Researcher: The target is a DUF4286 family protein from Pseudomonadota: MPTTWLKVRAVLAEPADRPRFDAWYAEEHLPDAKQGFGARRAWRCWSRTDPLVHYAFYEFPDAATAEAALASPALRDLVAEFDRVWDSRVTRMRELLELAGDI

The starting minibinder is: MKEKDLIRMIERMDDPEEIIEGLEVLRGYEEEYPESLFPTYIDQMISAARAGDPKKVRLYLALLK

Co-folded model of the target and the binder:
């Protein structure tokens, strides 16, 4: 079963929020989400094309494990935390990505 | 109504026609989802509801929360 990633794309409405979003994600949200999802690895990036776009990735051993994490109370809790801090200032959408090959 | 409240309502539905009605309302919230995948997710969920697969509807709703 192929390695599967959860990609989270977040778009900031206000450029002024970027320093606080950056610090919060690094110090609180990425660790909490990695632990809550039970992901093997997690990392995050800022887009080099659009400075208001942030990505986070969470790695799972397969699609079934990733789907179970998305169906779990952990997602509910992480969504609630995110919305409490950012409300409508940051929009996001997720995608599941399945390994098709590497070299 | 906030789109996340609508998502929670749809998650609790079992009737395919009710689910599809809710998803058509959710489609109107595309400004909250300025990503090109949003219309695709709505279409995929409607297809899943028509096929009697509410678990797939819920999976895609989780990608939107």
């Amino acid at each position: 079963m192929p390695t599967t990633w959860l990609k989270v794309r977040a778009v900031l409405a206000e450029p002024a929020d970027r320093p606080r979003f950056d610090a919060w994600y690094a110090e609180e949200h990425l660790p909490d989400a990695k632990q809550g999802f039970g992901a093997r690895r997690a990392w995050r990036c800022w887009s080099r094309t659009d400075p208001l776009v942030h990505y986070a990735f969470y790695e799972f051993p397969d699609a079934a494990t990733a789907e179970a994490a998305l169906a779990s109370p952990a997602l509910r809790d992480l969504v609630a935390e995110f919305d409490r801090v950012w409300d409508s200032r940051v929009t996001r959408m997720r995608e599941l990505l399945e390994l098709a090959g590497d070299i | 109504m906030k789109e996340k409240d609508l998502i929670r309502m749809i998650e609790r539905m079992d009737d395919p026609e009710e689910i599809i009605e809710g998803l058509e309302v959710l489609r109107g919230y595309e400004e909250e989802y300025p990503e090109s995948l949003f219309p695709t997710y709505i279409d995929q969920m409607i297809s899943a509801a028509r096929a009697g697969d509410p678990k797939k509807v819920r999976l895609y709703l989780a990608l939107l929360k």

Modeller: Every structure and binding effect discussed here is computed, and none is measured.

Researcher: The first round changes binder leucine 64 to glutamine. Leu64, in helix 4, rests against target Met93. Would the edit strengthen the grip?

Modeller: No, the predicted grip is far weaker, so the starting design remains the current lead. No reliable bound structure emerges, but a polar amide is probably a poor partner for methionine's greasy side chain.

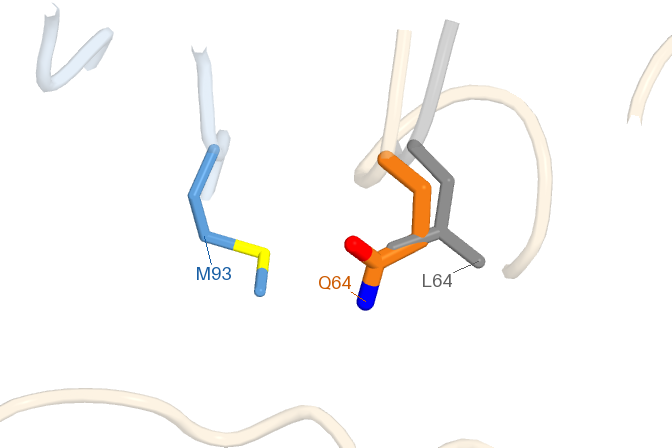
Binder leucine 64 to glutamine beside target Met93, with the old side chain gray, the new one orange and the target residue blue. Throughout, dashed lines are the polar contacts of just the one model drawn; the text counts only contacts that most of the models share.

Researcher: What would you expect from changing that same leucine 64 to phenylalanine?

Modeller: Expect weaker binding than the current lead's. The binder's placement is again uncertain. Phenylalanine is hydrophobic too, so size or shape may also matter here.

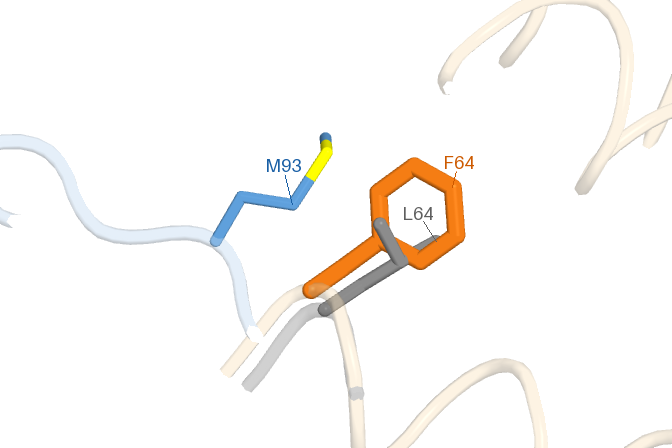
Binder leucine 64 to phenylalanine, beside target Met93.

Researcher: In helix 1, binder Lys4 lies against target Asp83 and forms a salt bridge with it, close to the like charge of target Arg92. Is the binder worse after changing lysine 4 to glutamate?

Modeller: Yes, it is predicted to bind worse. There is no dependable structure to inspect, but reversing the charge plausibly turns attraction to Asp83 into repulsion.

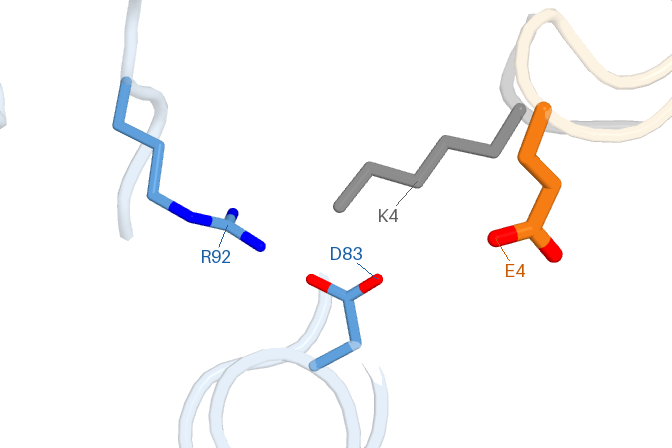
Binder lysine 4 to glutamate, with target Asp83 and Arg92.

Researcher: Binder Tyr41, in helix 3, touches target Met93 and hydrogen bonds to the backbone of target Arg94. Would tyrosine 41 to arginine raise or lower binding?

Modeller: Lower it, according to the prediction, which leaves the new contacts unresolved. A flexible, charged chain presumably cannot replace a rigid ring that both packs and positions a hydrogen bond.

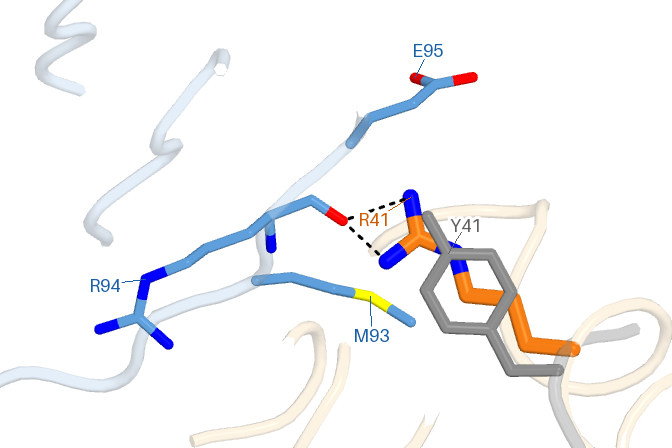
Binder tyrosine 41 to arginine, with target Met93, Arg94 and Glu95.

Researcher: Binder Asp14 sits in a loop with no consistent target contact. What is the expected affinity change for aspartate 14 to glutamate?

Modeller: None to speak of is predicted, and the current lead stands. Glutamate makes no lasting contact either, and keeping the same charge away from the interface probably disturbs little.

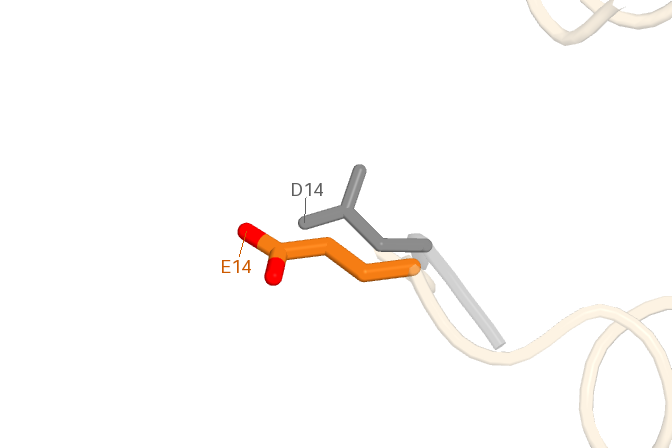
Binder aspartate 14 to glutamate, with no target residue near enough to draw.

Researcher: Binder Glu35, in a loop, leans on target Arg9 and forms a salt bridge with it. Would glutamate 35 to asparagine be worth keeping?

Modeller: Yes, predicted binding improves, and this becomes the current lead. Asn35 settles against target Met93, while binder Pro34 gains a backbone hydrogen bond to target Arg9 and contact with target Val11. The loop's new fit seems to outweigh losing both the Arg9 salt bridge and one between binder Lys2 and target Asp87.

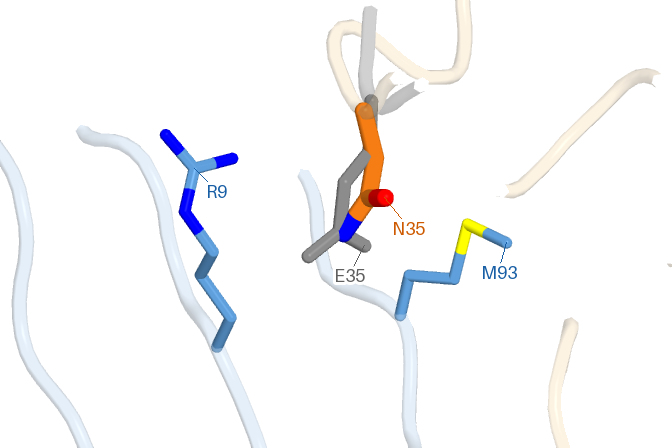
Binder glutamate 35 to asparagine, with target Arg9 and Met93.

Researcher: With Asn35 carried forward, return to binder Tyr41 and its contacts with target Met93 and Arg94. Would tyrosine 41 to leucine tighten the grip?

Modeller: No, the modelled grip weakens greatly. Leucine still touches Met93, but its side chain cannot hydrogen bond to the Arg94 backbone. Hydrophobic contact alone appears insufficient here.

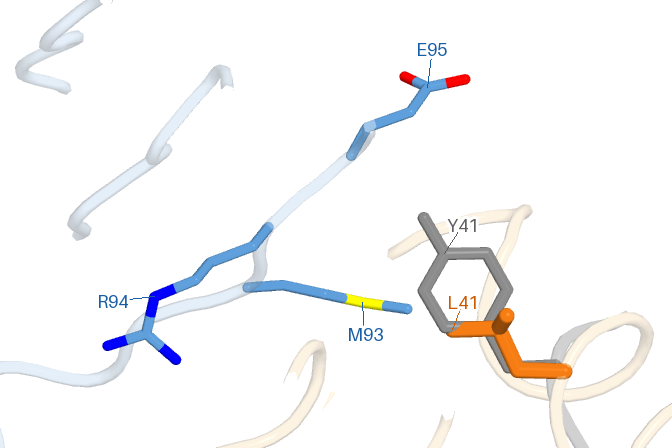
Binder tyrosine 41 to leucine, with target Met93, Arg94 and Glu95.

Researcher: Binder Asn35 now rests on target Met93. What would you expect from asparagine 35 to tyrosine?

Modeller: Expect weaker binding, likely. Tyr35 leaves Met93 and only grazes target Arg9, and binder Lys4 loses its salt bridge to target Asp83. The ring may be too bulky for the space asparagine occupies.

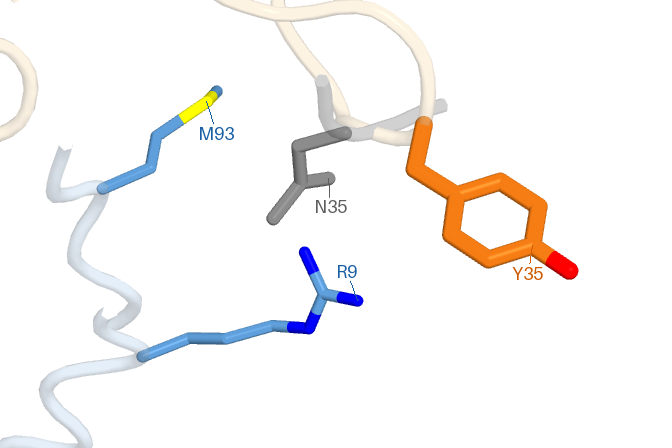
Binder asparagine 35 to tyrosine, with target Arg9 and Met93.

Researcher: Binder Phe38, in helix 3, also presses on target Met93. Does phenylalanine 38 to arginine make a worse binder than the current lead?

Modeller: Yes, far worse in the prediction. Arg38 still reaches Met93, but binder Tyr33 no longer does, and binder Pro34 loses its hydrogen bond to target Arg9. Binder Lys4 gains a salt bridge to target Asp87 while losing its packing against target Asp83. A charge inside the hydrophobic cluster probably unsettles its neighbours.

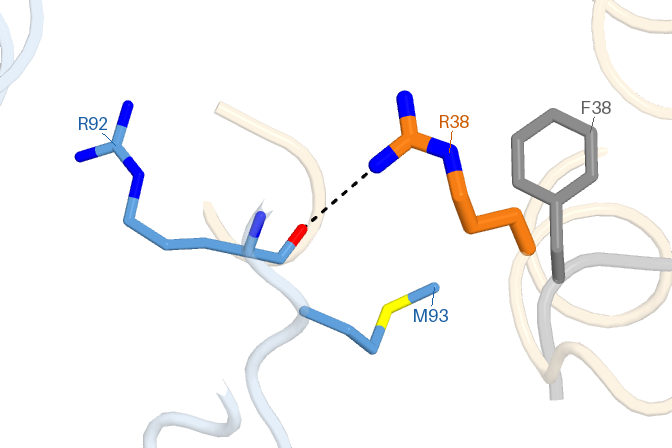
Binder phenylalanine 38 to arginine, with target Arg92 and Met93.

Researcher: Binder Tyr33 meets target Met93 from helix 2. Would tyrosine 33 to aspartate be expected to raise or lower binding?

Modeller: Lower it, the prediction suggests. Asp33 trades Met93 for a salt bridge with target Arg9. Binder Pro34 loses its contacts with target Arg9 and Val11, and binder Asn35 comes off Met93. The new charge pair apparently cannot repay what the loop loses.

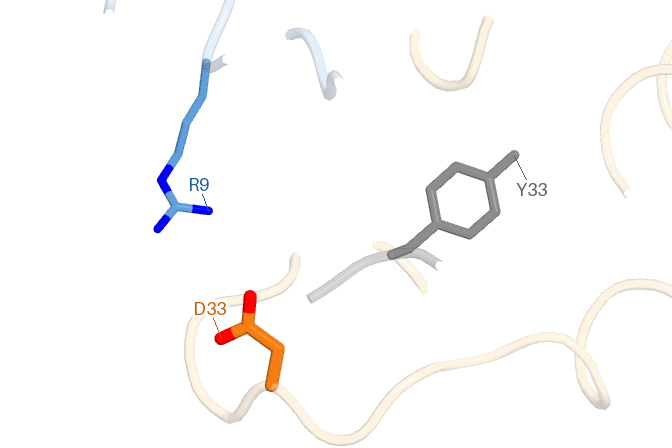
Binder tyrosine 33 to aspartate near target Arg9, with the old binder laid onto the new pose.

Researcher: Back at binder Leu64, against target Met93, what is the expected affinity change for leucine 64 to threonine?

Modeller: A predicted decrease. Thr64 keeps contact with Met93, but binder Pro34 lets go of target Arg9 and Val11. A shorter, more polar side chain may support the cluster less well. Together with glutamine and phenylalanine, this suggests that leucine's shape and hydrophobicity both count.

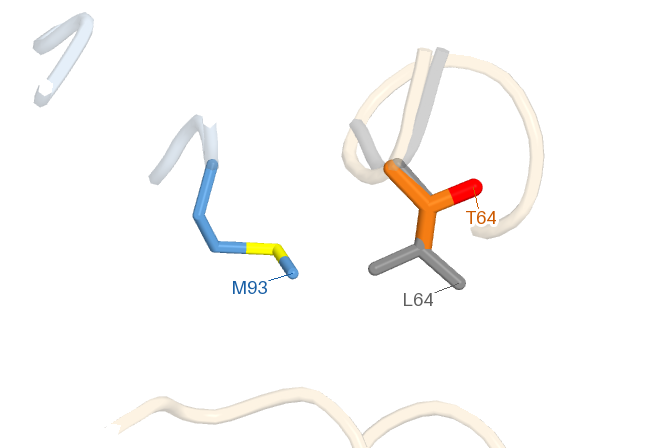
Binder leucine 64 to threonine, beside target Met93.

Researcher: Binder Ala62, in helix 4, hydrogen bonds through its backbone to target Arg94. Would alanine 62 to leucine be worth keeping?

Modeller: Not especially; computed binding barely changes, so alanine stays. Leu62 retains the hydrogen bond and adds contact with target Leu70, Ala71 and Leu75. These contacts look favorable and do not explain the lack of gain.

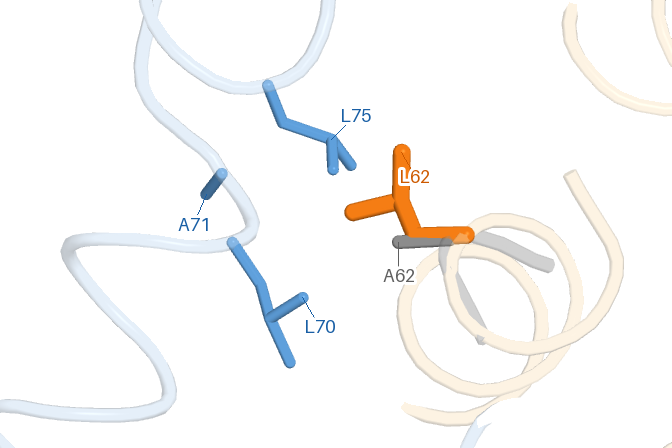
Binder alanine 62 to leucine, with target Leu70, Ala71 and Leu75.

Researcher: Binder Tyr41 offers its ring to target Met93 and a hydrogen bond to the target's Arg94 backbone. Would tyrosine 41 to phenylalanine strengthen the grip?

Modeller: No, predicted binding falls sharply, and the binder cannot be placed with confidence. This edit removes only the hydroxyl, which points to its hydrogen bond as important. The leucine and arginine results fit that reading.

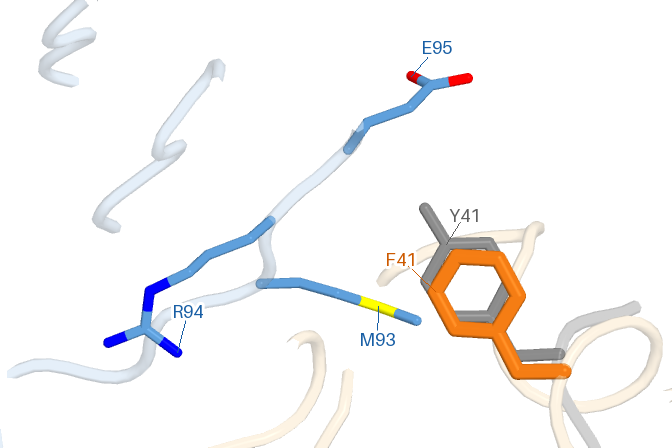
Binder tyrosine 41 to phenylalanine, with target Met93, Arg94 and Glu95.

Researcher: Lys65, at the binder's C-terminal tip, touches target Val79 and hydrogen bonds through its backbone to target Arg94. What would you expect from lysine 65 to alanine?

Modeller: Expect roughly unchanged binding, so the current lead stays. Ala65 keeps the backbone bond and loses Val79, while binder Lys2 regains its salt bridge to target Asp87. Either the lysine side chain adds little, or these changes offset each other.

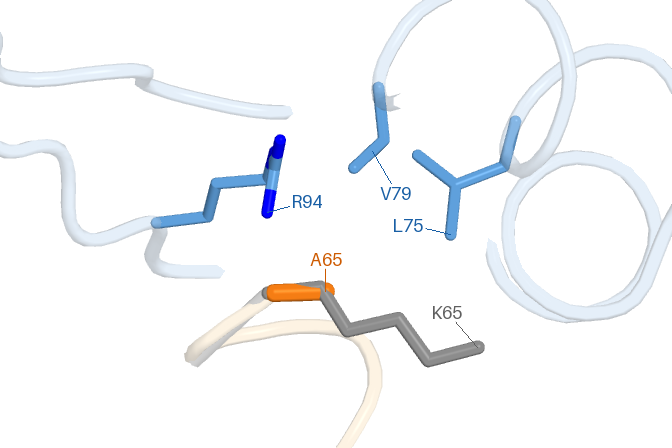
Binder lysine 65 to alanine, with target Leu75, Val79 and Arg94.

Researcher: Binder Lys4 pairs with target Asp83, near target Arg92. Is the binder worse after changing lysine 4 to arginine?

Modeller: No, it is predicted to bind about the same, and lysine stays. Arg4 packs and forms salt bridges with target Asp83 and Asp87, and hydrogen bonds to the Asp87 backbone. Binder Lys2 pairs with Asp87 and binder Arg8 with Asp83, while binder Pro34 loses target Val11. The extra bridges may bring little because charged groups give up favorable contacts with water to form them.

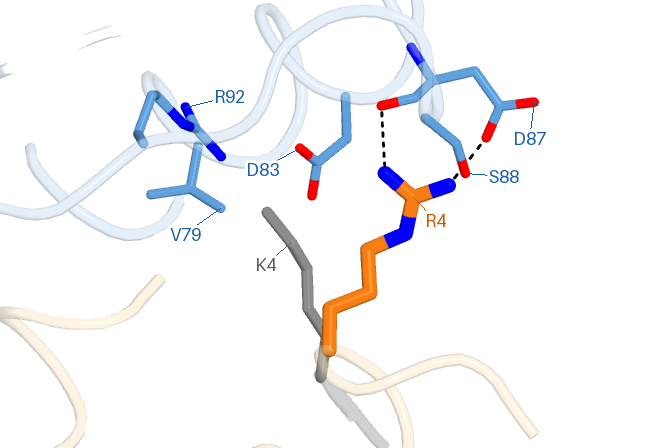
Binder lysine 4 to arginine, with target residues including Asp83, Asp87 and Arg92.

Researcher: Take binder Lys65 again, touching target Val79 and bonded to target Arg94. Would lysine 65 to leucine raise or lower binding?

Modeller: Raise it, by the prediction, making this the current lead. Leu65 nestles against target Arg76 and Val79, and its backbone bonds to target Arg92. Binder Lys2 and Glu11 gain salt bridges to target Asp87 and Arg76 respectively, and binder Ala62 meets target Leu70, though binder Lys4 stops packing against target Asp83. Since alanine brings no gain, added hydrophobic bulk is a likelier reason than removal of the charge alone.

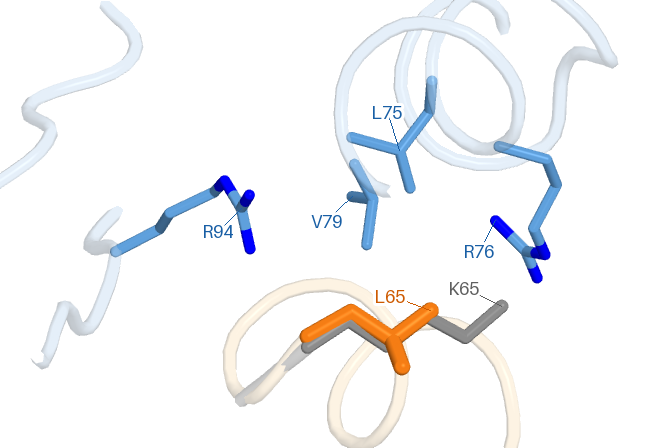
Binder lysine 65 to leucine, with target Leu75, Arg76, Val79 and Arg94.

Researcher: With Leu65 kept, binder loop residue Pro34 hydrogen bonds through its backbone to target Arg9. What is the expected affinity change for proline 34 to lysine?

Modeller: A predicted increase, so this becomes the current lead. Lys34 keeps the same backbone bond, while binder Lys4 loses its salt bridge to target Asp83 and binder Leu37 loses contact with target Glu95. The contacts do not explain the gain, though removing proline's rigid ring might let the loop relax.

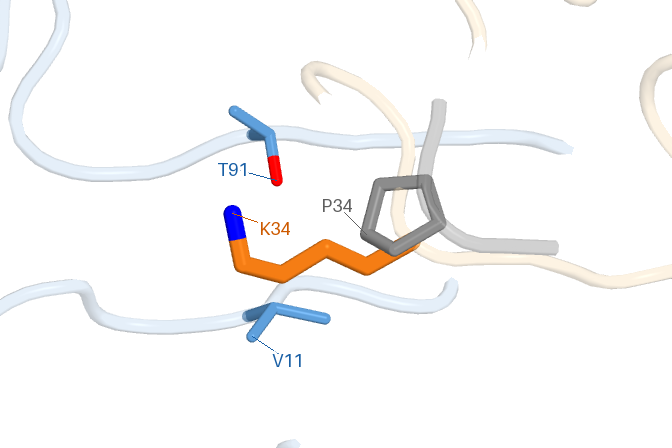
Binder proline 34 to lysine, with target Val11 and Thr91.

Researcher: Which design comes out best overall?

Modeller: The one combining glutamate 35 to asparagine, lysine 65 to leucine and proline 34 to lysine. It is predicted to bind far better than the start, and its interface is modelled with confidence. In that structure, the backbone of binder Leu65 bonds to target Arg94.

Its sequence is: MKEKDLIRMIERMDDPEEIIEGLEVLRGYEEEYKNSLFPTYIDQMISAARAGDPKKVRLYLALLL

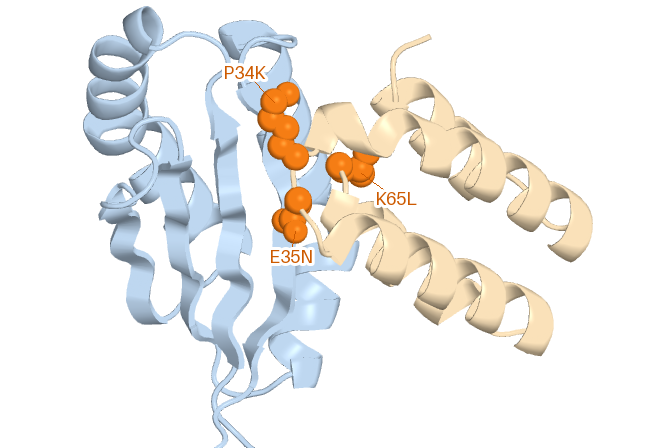
The whole final complex, with the target pale blue, the binder pale orange and the side chains that differ from the start as orange spheres.

Researcher: What does this target want from a binder?

Modeller: The predictions favor a close, largely hydrophobic fit around target Met93, made by binder Tyr33, Phe38, Tyr41 and Leu64, with a small, neutral asparagine at 35. Position 41 appears to need tyrosine's ring and hydroxyl together, and position 64 prefers leucine to every alternative tried.

Around that centre, binder Leu59, Ala62 and Leu63 cover target Leu70, and leucine is favored at 65, against target Val79. The binder's backbone supplies hydrogen bonds to target Arg94 from positions 62, 63 and 65, and to target Arg9 from position 34, where lysine is favored over proline.

The predictions argue against charged replacements for the binder's aromatics at 33, 38 and 41, a bulky ring at 35, and a negative charge at 4. Extra salt bridges from position 4 and extra bulk at 62 bring no computed benefit, so the priority is to preserve the packing around target Met93 and the hydrogen bonds to target Arg94.